Mutating a minibinder against bacterial glycine cleavage system H protein

The target, a bacterial glycine cleavage system H protein: MSLANDCLYHIEHAWVKRIEGDDVLIGVSDFAQDTLGDIVEVYPPTVGSTISLGVPFGSLESRKTVSDLIAPVSGVVMEVNKALISEPFLINDDPHGKGWIVKVKMSNPGELDLLIDVDGYKAAVGV

The starting binder, 67 residues long: SNYDEFYDAYLYIIKKKMMKRIKKLLKKGNYSSETAEKLEEMLEYLKENPKPSFEILTEFVNFISKL

Predicted structure:
């Protein structure tokens, strides 16, 4: 399992990486992509839309099923990863890097207190 | 199941972090009696509830973030 030291992890297996100020990247963890299997399509939110902690903001289609993307933080969608339109498998191949899904400006940075670091996430997933 | 164990472990980590945060806030002691009483209630709830829901932890985070 390949996890990223500079990420925080949500209970629904999203990761959050702080870039600058209140800007974060969001994707799904290596555990999540492995559980889902091959991703064939991404249904991202609209740029400019608002996402809310714990609320679905998009979805991933694998060969098996369609799964909701649950917002790990609240904020405004600043950017979506256009590479995922033609290369959704980047989520499987490089989930914490090239497989990033959205860039969000957080509206409530205190919500990061509901996320856990990589060491805690490894321990929780491994049990 | 592994999912039940994951959720329990995750919430336990958040619970312990929050208890530490609340104890630190109470130690500073620069809050109204109402705010201090609420923080003490939150801490007591966490001490006595081995498996707090994510929703309740979210409510506590939102309260703390406004202080």
């Amino acid at each position: 399992m390949s996890l990223a030291n500079d990420c925080l992890y949500h209970i629904e297996h999203a990761w959050v990486k702080r870039i600058e100020g209140d800007d974060v990247l969001i994707g799904v963890s290596d555990f999540a992509q492995d559980t889902l299997g091959d991703i064939v399509e991404v249904y991202p939110p609209t740029v400019g839309s608002t996402i809310s902690l714990g609320v679905p903001f998009g979805s991933l289609e694998s060969r098996k099923t369609v799964s909701d993307l649950i917002a790990p933080v609240s904020g405004v969608v600043m950017e979506v990863n256009k590479a995922l339109i033609s290369e959704p498998f980047l989520i499987n191949d490089d989930p914490h890097g090239k497989g990033w899904i959205v860039k969000v400006k957080m509206s409530n940075p205190g919500e990061l207190d509901l996320l856990i670091d990589v060491d805690g996430y490894k321990a929780a997933v491994g049990v | 199941s592994n999912y039940d164990e994951f959720y329990d472990a995750y919430l336990y980590i958040i619970k312990k972090k929050m208890m530490k945060r609340i104890k630190k806030l109470l130690k500073k002691g620069n809050y109204s009696s109402e705010t201090a009483e609420k923080l003490e209630e939150m801490l007591e709830y966490l001490k006595e509830n081995p498996k707090p829901s994510f929703e309740i932890l979210t409510e506590f985070v939102n309260f703390i973030s406004k202080l």

The site joins two stretches of the target, Y9 to H13 and N108 to V125. Target I11, L114, I116, Y121, A124 and V125 offer a largely hydrophobic surface, bordered by polar side chains and exposed backbone. The binder meets it with helices 1 and 3. Below, target residues are labelled as such, and all others are the binder's. All structures and effects on binding are computed predictions, not laboratory measurements.

Step 1 makes V61W and N62L in helix 3, where V61 rests against target L114 and N62 hydrogen-bonds to target N108. In this mutant, predicted binding is diminished, so the starting design stays. W61 spreads over target G110, E111, D113 and L114 and hydrogen-bonds to that aspartate, but L62 only grazes target N108, and I14 leaves target L115. The broader contact apparently fails to repay these losses.

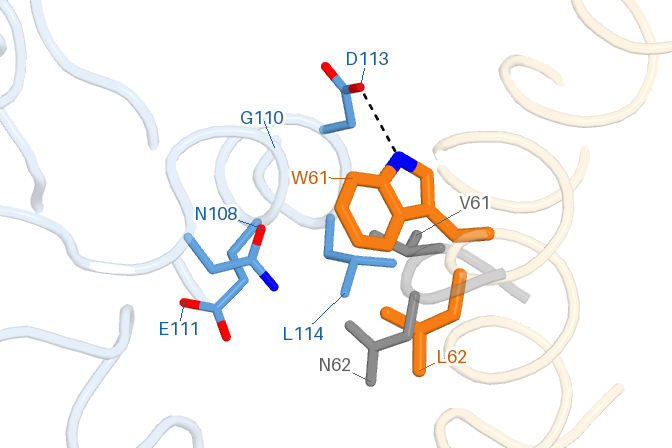
V61W and N62L beside target N108, G110, D113 and L114, with old side chains gray, new ones orange and target residues blue. These views use one predicted model apiece and draw its polar contacts as dashes; only those that persist from model to model count as bonds in the text.

Step 2 pairs Y10F with V61N. Y10, in helix 1, lies against target H10, I11 and I116 and hydrogen-bonds to the backbone of target Y9, I11 and L114, while V61 touches target L114. The pair is predicted to help binding and is carried forward. F10 keeps the ring packing without the hydrogen bonds, and N61 bonds to the backbone of target G110. R21 now meets target D113, though N62 loses its bond. The new polar contacts may explain the gain, but neither mutation is tested alone.

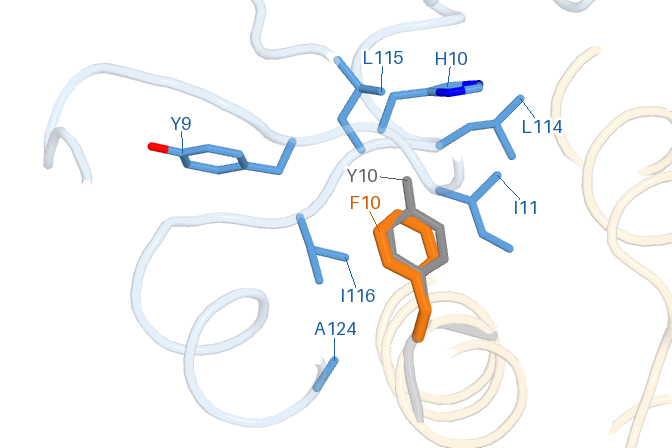
Y10F among target Y9, H10, I11, L114 and I116.

Step 3 tries F10W and R21N in helix 1. F10 contacts target Y9, H10, I11 and I116, and R21 forms a salt bridge with target D113. With these mutations, the modelled binder grips the target far worse, and both are dropped. W10 retains only target I11 and I116, the salt bridge disappears, and Y7, L11 and F54 also lose contacts. The larger ring may unseat its neighbours, while asparagine lacks arginine's reach and charge.

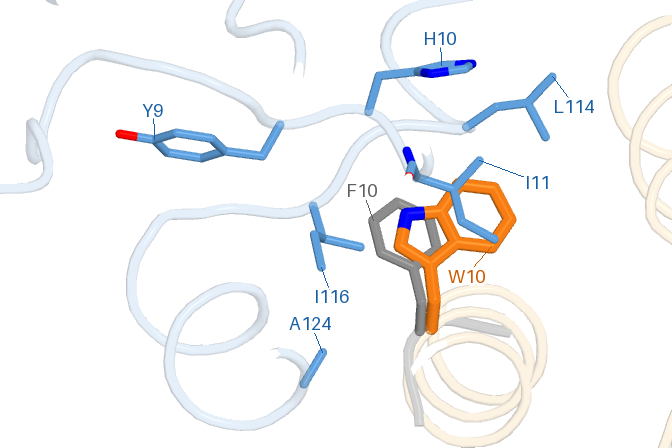
F10W among target Y9, H10, I11 and I116.

Step 4 introduces Y7R in helix 1 and F54Y in helix 3. Both old residues touch target I11; Y7 also hydrogen-bonds to target E12, and F54 touches target L114. Under this variant, the interaction is expected to be favoured, making it the best design so far. Both new residues stay on target I11, while R7 forms a salt bridge with target E12 and Y54 hydrogen-bonds to target H10. Either polar pairing could contribute.

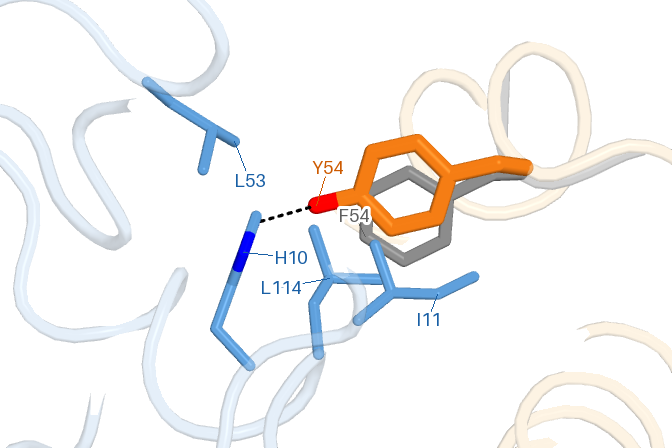
F54Y near target H10, I11 and L114.

Step 5 combines R7H, A9L, R21N and S65R. The two arginines pair with target E12 and D113, A9 sits against target A124, and S65, in helix 3, skims target N108 and G110. In the prediction, this binder falls far short of the best design so far. L9 adds target A123 and R65 hydrogen-bonds to target N108, but both salt bridges vanish, which plausibly outweighs those additions.

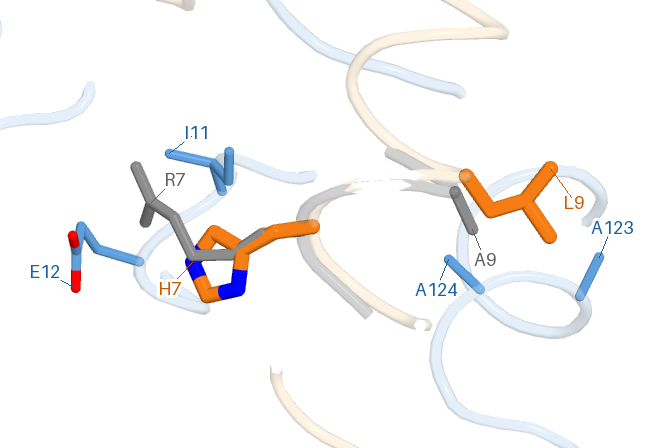
A9L and R7H with target I11, E12, A123 and A124.

Step 6 makes F6Y and I14S in helix 1. F6 nestles among target I11, H13, Y121, A124 and V125, and I14 covers target L114, L115 and I116. In short, the predicted result is much worse. Y6 keeps its neighbours and adds a hydrogen bond to the backbone of target I11, whereas S14 hardly reaches the target. Lost hydrophobic packing may be responsible, or the cost of burying a hydroxyl at position 6.

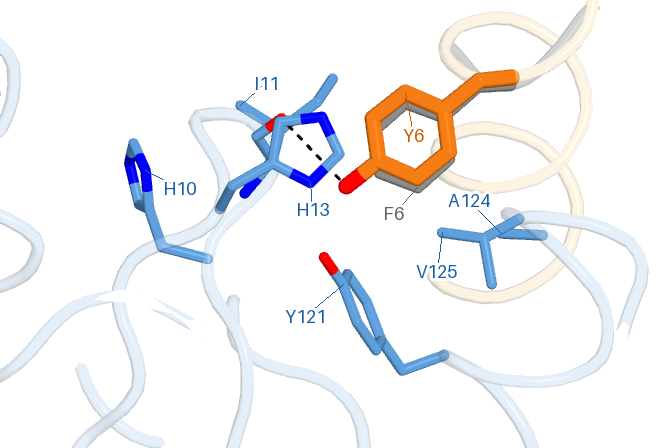
F6Y among target I11, H13, Y121, A124 and V125.

Step 7 tests F6L and N62V, changing the same enclosed ring and an asparagine that now only brushes target N108. The mutant's computed binding is greatly diminished. L6 touches just target F31 and V125, V62 makes no lasting contact, and I14 slips off target L115 and I116. Leucine is hydrophobic too, but it probably cannot fill the space as a flat ring does.

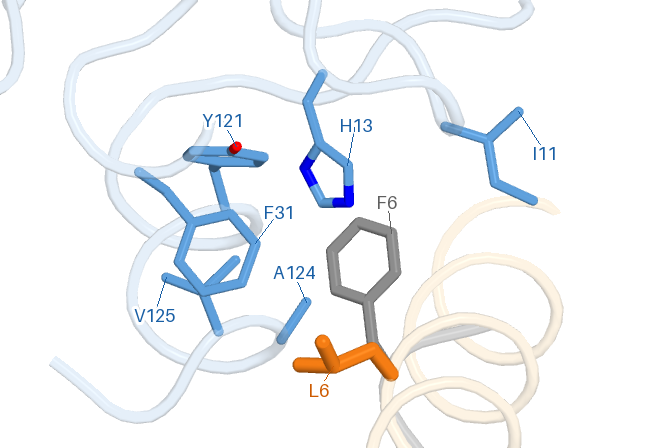
F6L with target I11, H13, F31, Y121 and V125.

Step 8 brings F6W, R7M, F10I and T58I. F6 and F10 both press on target I11, R7 pairs with target E12, and T58, in helix 3, touches target L114. This set is predicted to hurt binding badly. W6 shifts to target H13, F31 and V125, while I10 trades target Y9 and H10 for target Y121 and A124. I58 adds target L53, but the salt bridge and some I14 packing are gone. The rearrangement suggests a poorer fit for helix 1, with no single cause isolated.

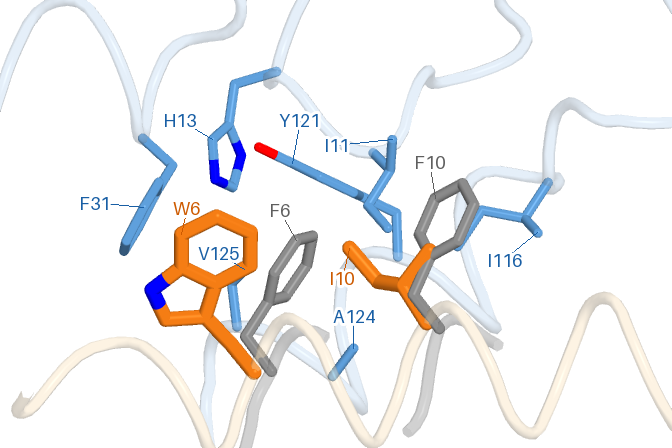
F10I and F6W among target I11, H13, F31, I116 and Y121.

Step 9 makes R7E and N61K, replacing the partners of target E12 and the target G110 backbone. With them, the binder is expected to grip far less well. E7 and K61 still touch target I11 and L114 respectively, but both polar links disappear, as does Y54's hydrogen bond. Placing a glutamate near target E12 probably adds charge repulsion.

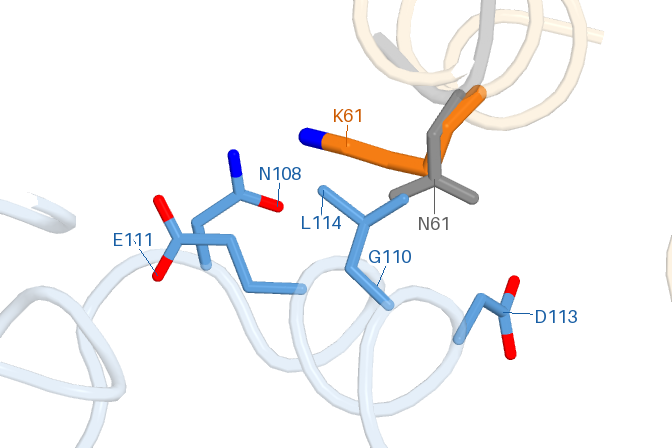
N61K near target G110, D113 and L114.

Step 10, still working from the step 4 design, tries D4Q and F10Y. D4, early in helix 1, has no stable target contact, and F10 lies against target Y9, H10, I11 and I116. Under this variant, the modelled interaction is essentially unaffected, and it is not adopted. Q4 stays unengaged, while Y10 regains its backbone hydrogen bonds. These may only repay the cost of taking the hydroxyl out of water.

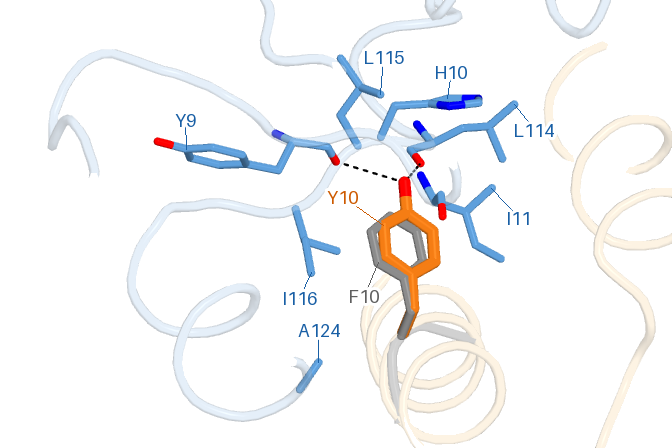
F10Y beside target Y9, I11 and L114.

Step 11 combines Y3E, F10Y, L11N and T58V. Y3, in helix 1, has no regular partner, F10 sits as before, L11 touches target I11, and T58 touches target L114. This binder is predicted to outperform the best design so far, and all four mutations are kept. E3 hydrogen-bonds to target H13, Y10 bonds to the target backbone, V58 stays on target L114, and N11 only skims target I11. Since F10Y brought no evident gain in step 10, the E3 bond or the more hydrophobic V58 is a likelier contributor, though neither is isolated.

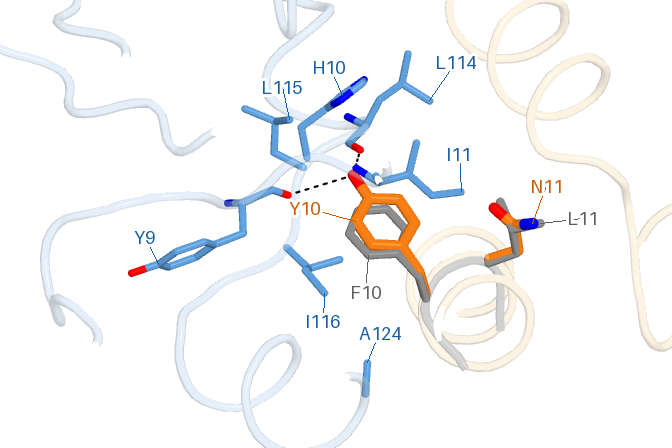
F10Y and L11N with target Y9, H10, I11 and L114.

Step 12 makes D4Q, Y10F, I14V and Y54F. D4 is unengaged, Y10 bonds to the target backbone, I14 spans target L114 to I116, and Y54 bonds to target H10. In a word, the prediction is neutral, so the step 11 design stays. Q4 remains free, both phenylalanines pack without hydrogen bonds, and V14 reaches only target L114. The rings seem to matter more than their hydroxyls.

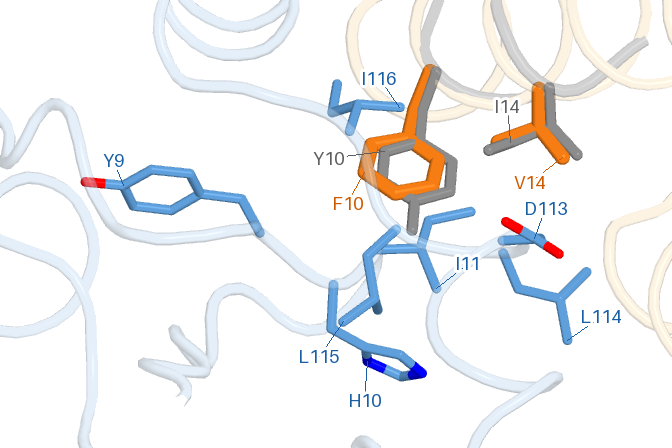
Y10F and I14V with target H10, I11, L114, L115 and I116.

Step 13 pairs F6L with A9L. Both old residues touch target A124, and F6 also reaches target I11, H13, Y121 and V125. Predicted binding of the mutant is sharply diminished. L9 adds target A123, but L6 holds only target A124 and V125, E3 loses its hydrogen bond, and Y54 leaves target I11. As in step 7, the missing ring is a likely cause, although extra bulk at position 9 may contribute.

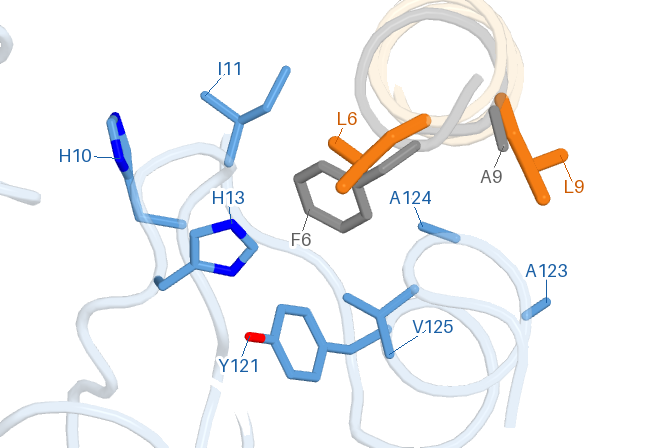
F6L and A9L among target I11, H13, A123, A124 and V125.

Step 14 introduces E3L, R7M, K17F and V58W. E3 bonds to target H13, R7 pairs with target E12, K17 in helix 1 bonds to the backbone of target L115, and V58 touches target L114. Together they are predicted to hurt binding severely. The binder cannot be placed reliably, so there are no new contacts to explain the result. Removing three polar links while adding bulk may simply be too disruptive.

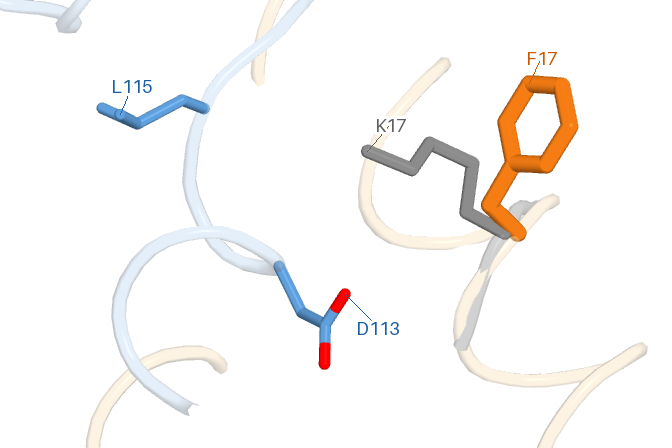
K17F, laid onto the earlier design's pose, near target D113 and L115.

Step 15 tests E5D and I14T in helix 1. E5 has no lasting target contact, while I14 covers target L114 to I116. With this pair, the modelled grip is about the same, and neither is retained. D5 remains free, T14 touches only target L114, and K17 gains a bond to the backbone of target D113. Threonine branches like valine and isoleucine, which may preserve packing that serine could not.

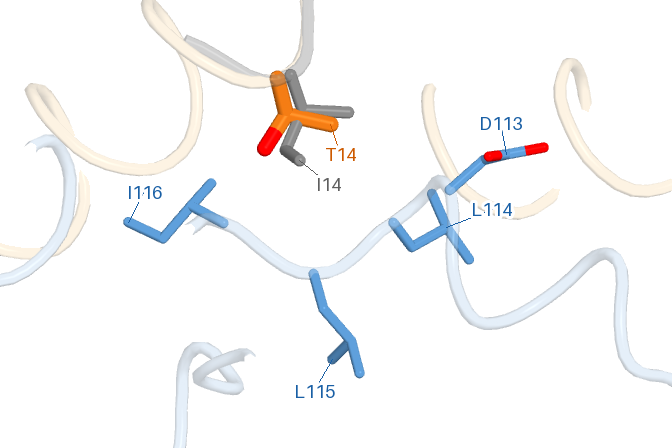
I14T beside target D113, L114, L115 and I116.

Step 16 makes R7I and S65K. R7 touches target I11 and pairs with target E12, while S65 grazes target N108 and G110. Under this variant, the interaction is predicted to be disfavoured. I7 stays on target I11 and K65 leans on target N108, but the salt bridge is lost. That loss accompanies every replacement of R7 so far and is the likeliest reason.

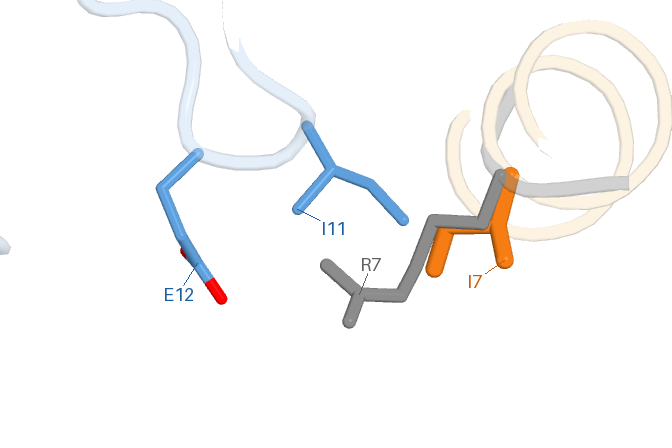
R7I beside target I11 and E12.

Step 17 tries E5Y and F6S. E5 is unengaged, and F6 fills the space among target I11, H13, Y121, A124 and V125. This binder underperforms the best design so far in computed binding. Y5 brushes target A123 and A124, and S6 swaps the ring's packing for a bond to the backbone of target A124. E3, Y10 and Y54 also lose contacts, suggesting that the ring helps seat its neighbours. The contacts do not explain why the drop is smaller than in the F6L variants.

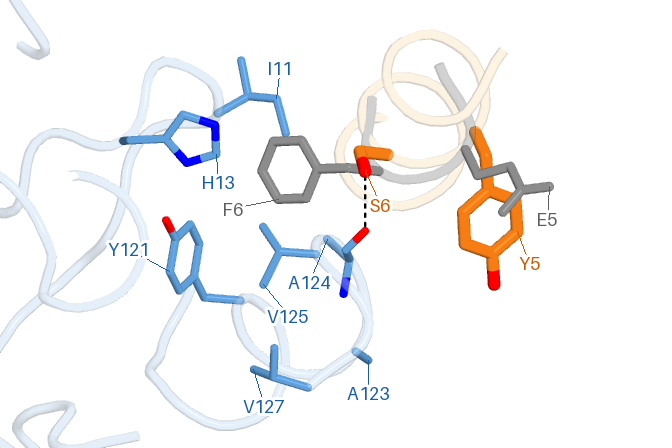
F6S and E5Y with target I11, H13, Y121, A123 and A124.

Step 18 pairs M42L with Y54F. M42, in helix 2, has no stable target contact, while Y54 bonds to target H10 and touches target I11. The predicted effect, in a word, is neutral, and the pair is not kept. L42 stays off the interface, and F54 rests on target I11 and L114. The hydrogen bond appears dispensable, which points toward Y7R as the likelier source of the gain in step 4.

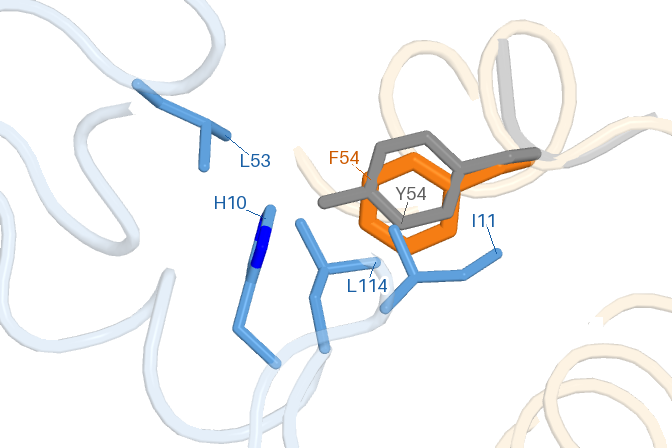
Y54F near target H10, I11 and L114.

The best design overall comes from step 11. It carries Y3E, Y7R, L11N, F54Y, T58V and V61N, with tyrosine restored at position 10. It is predicted to bind far better than the starting design, and its interface is modelled with confidence.

Its sequence: SNEDEFRDAYNYIIKKKMMKRIKKLLKKGNYSSETAEKLEEMLEYLKENPKPSYEILVEFNNFISKL

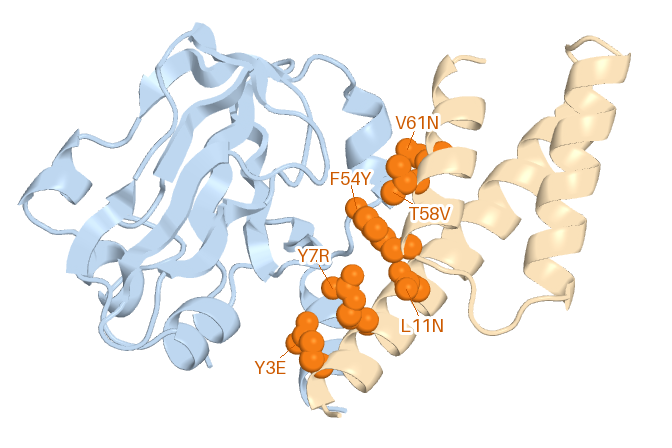
The final complex, with the target pale blue, the binder pale orange and side chains that differ from the start as orange spheres.

The predictions favour a binder that lays two aromatic rings of helix 1 against this target. Position 6 prefers phenylalanine among target I11, H13, Y121, A124 and V125, while position 10 accepts phenylalanine or tyrosine against target H10, I11 and I116. Around them sit a small A9, a hydrophobic I13 against target I116 and G120, and a branched isoleucine, valine or threonine at 14. Helix 3 contributes phenylalanine or tyrosine at 54 and a compact residue such as valine at 58.

At the edges, the predictions favour matched polar partners: R7 for target E12, R21 for target D113, E3 for target H13, and K17 and N61 for the backbone of target L115 and G110. Because the mutations came in groups, these individual preferences remain inferences. The modelled results argue against replacing F6, using tryptophan or isoleucine at 10, shrinking 14 to serine, enlarging 9 or 61, and giving up either salt bridge for extra contact elsewhere.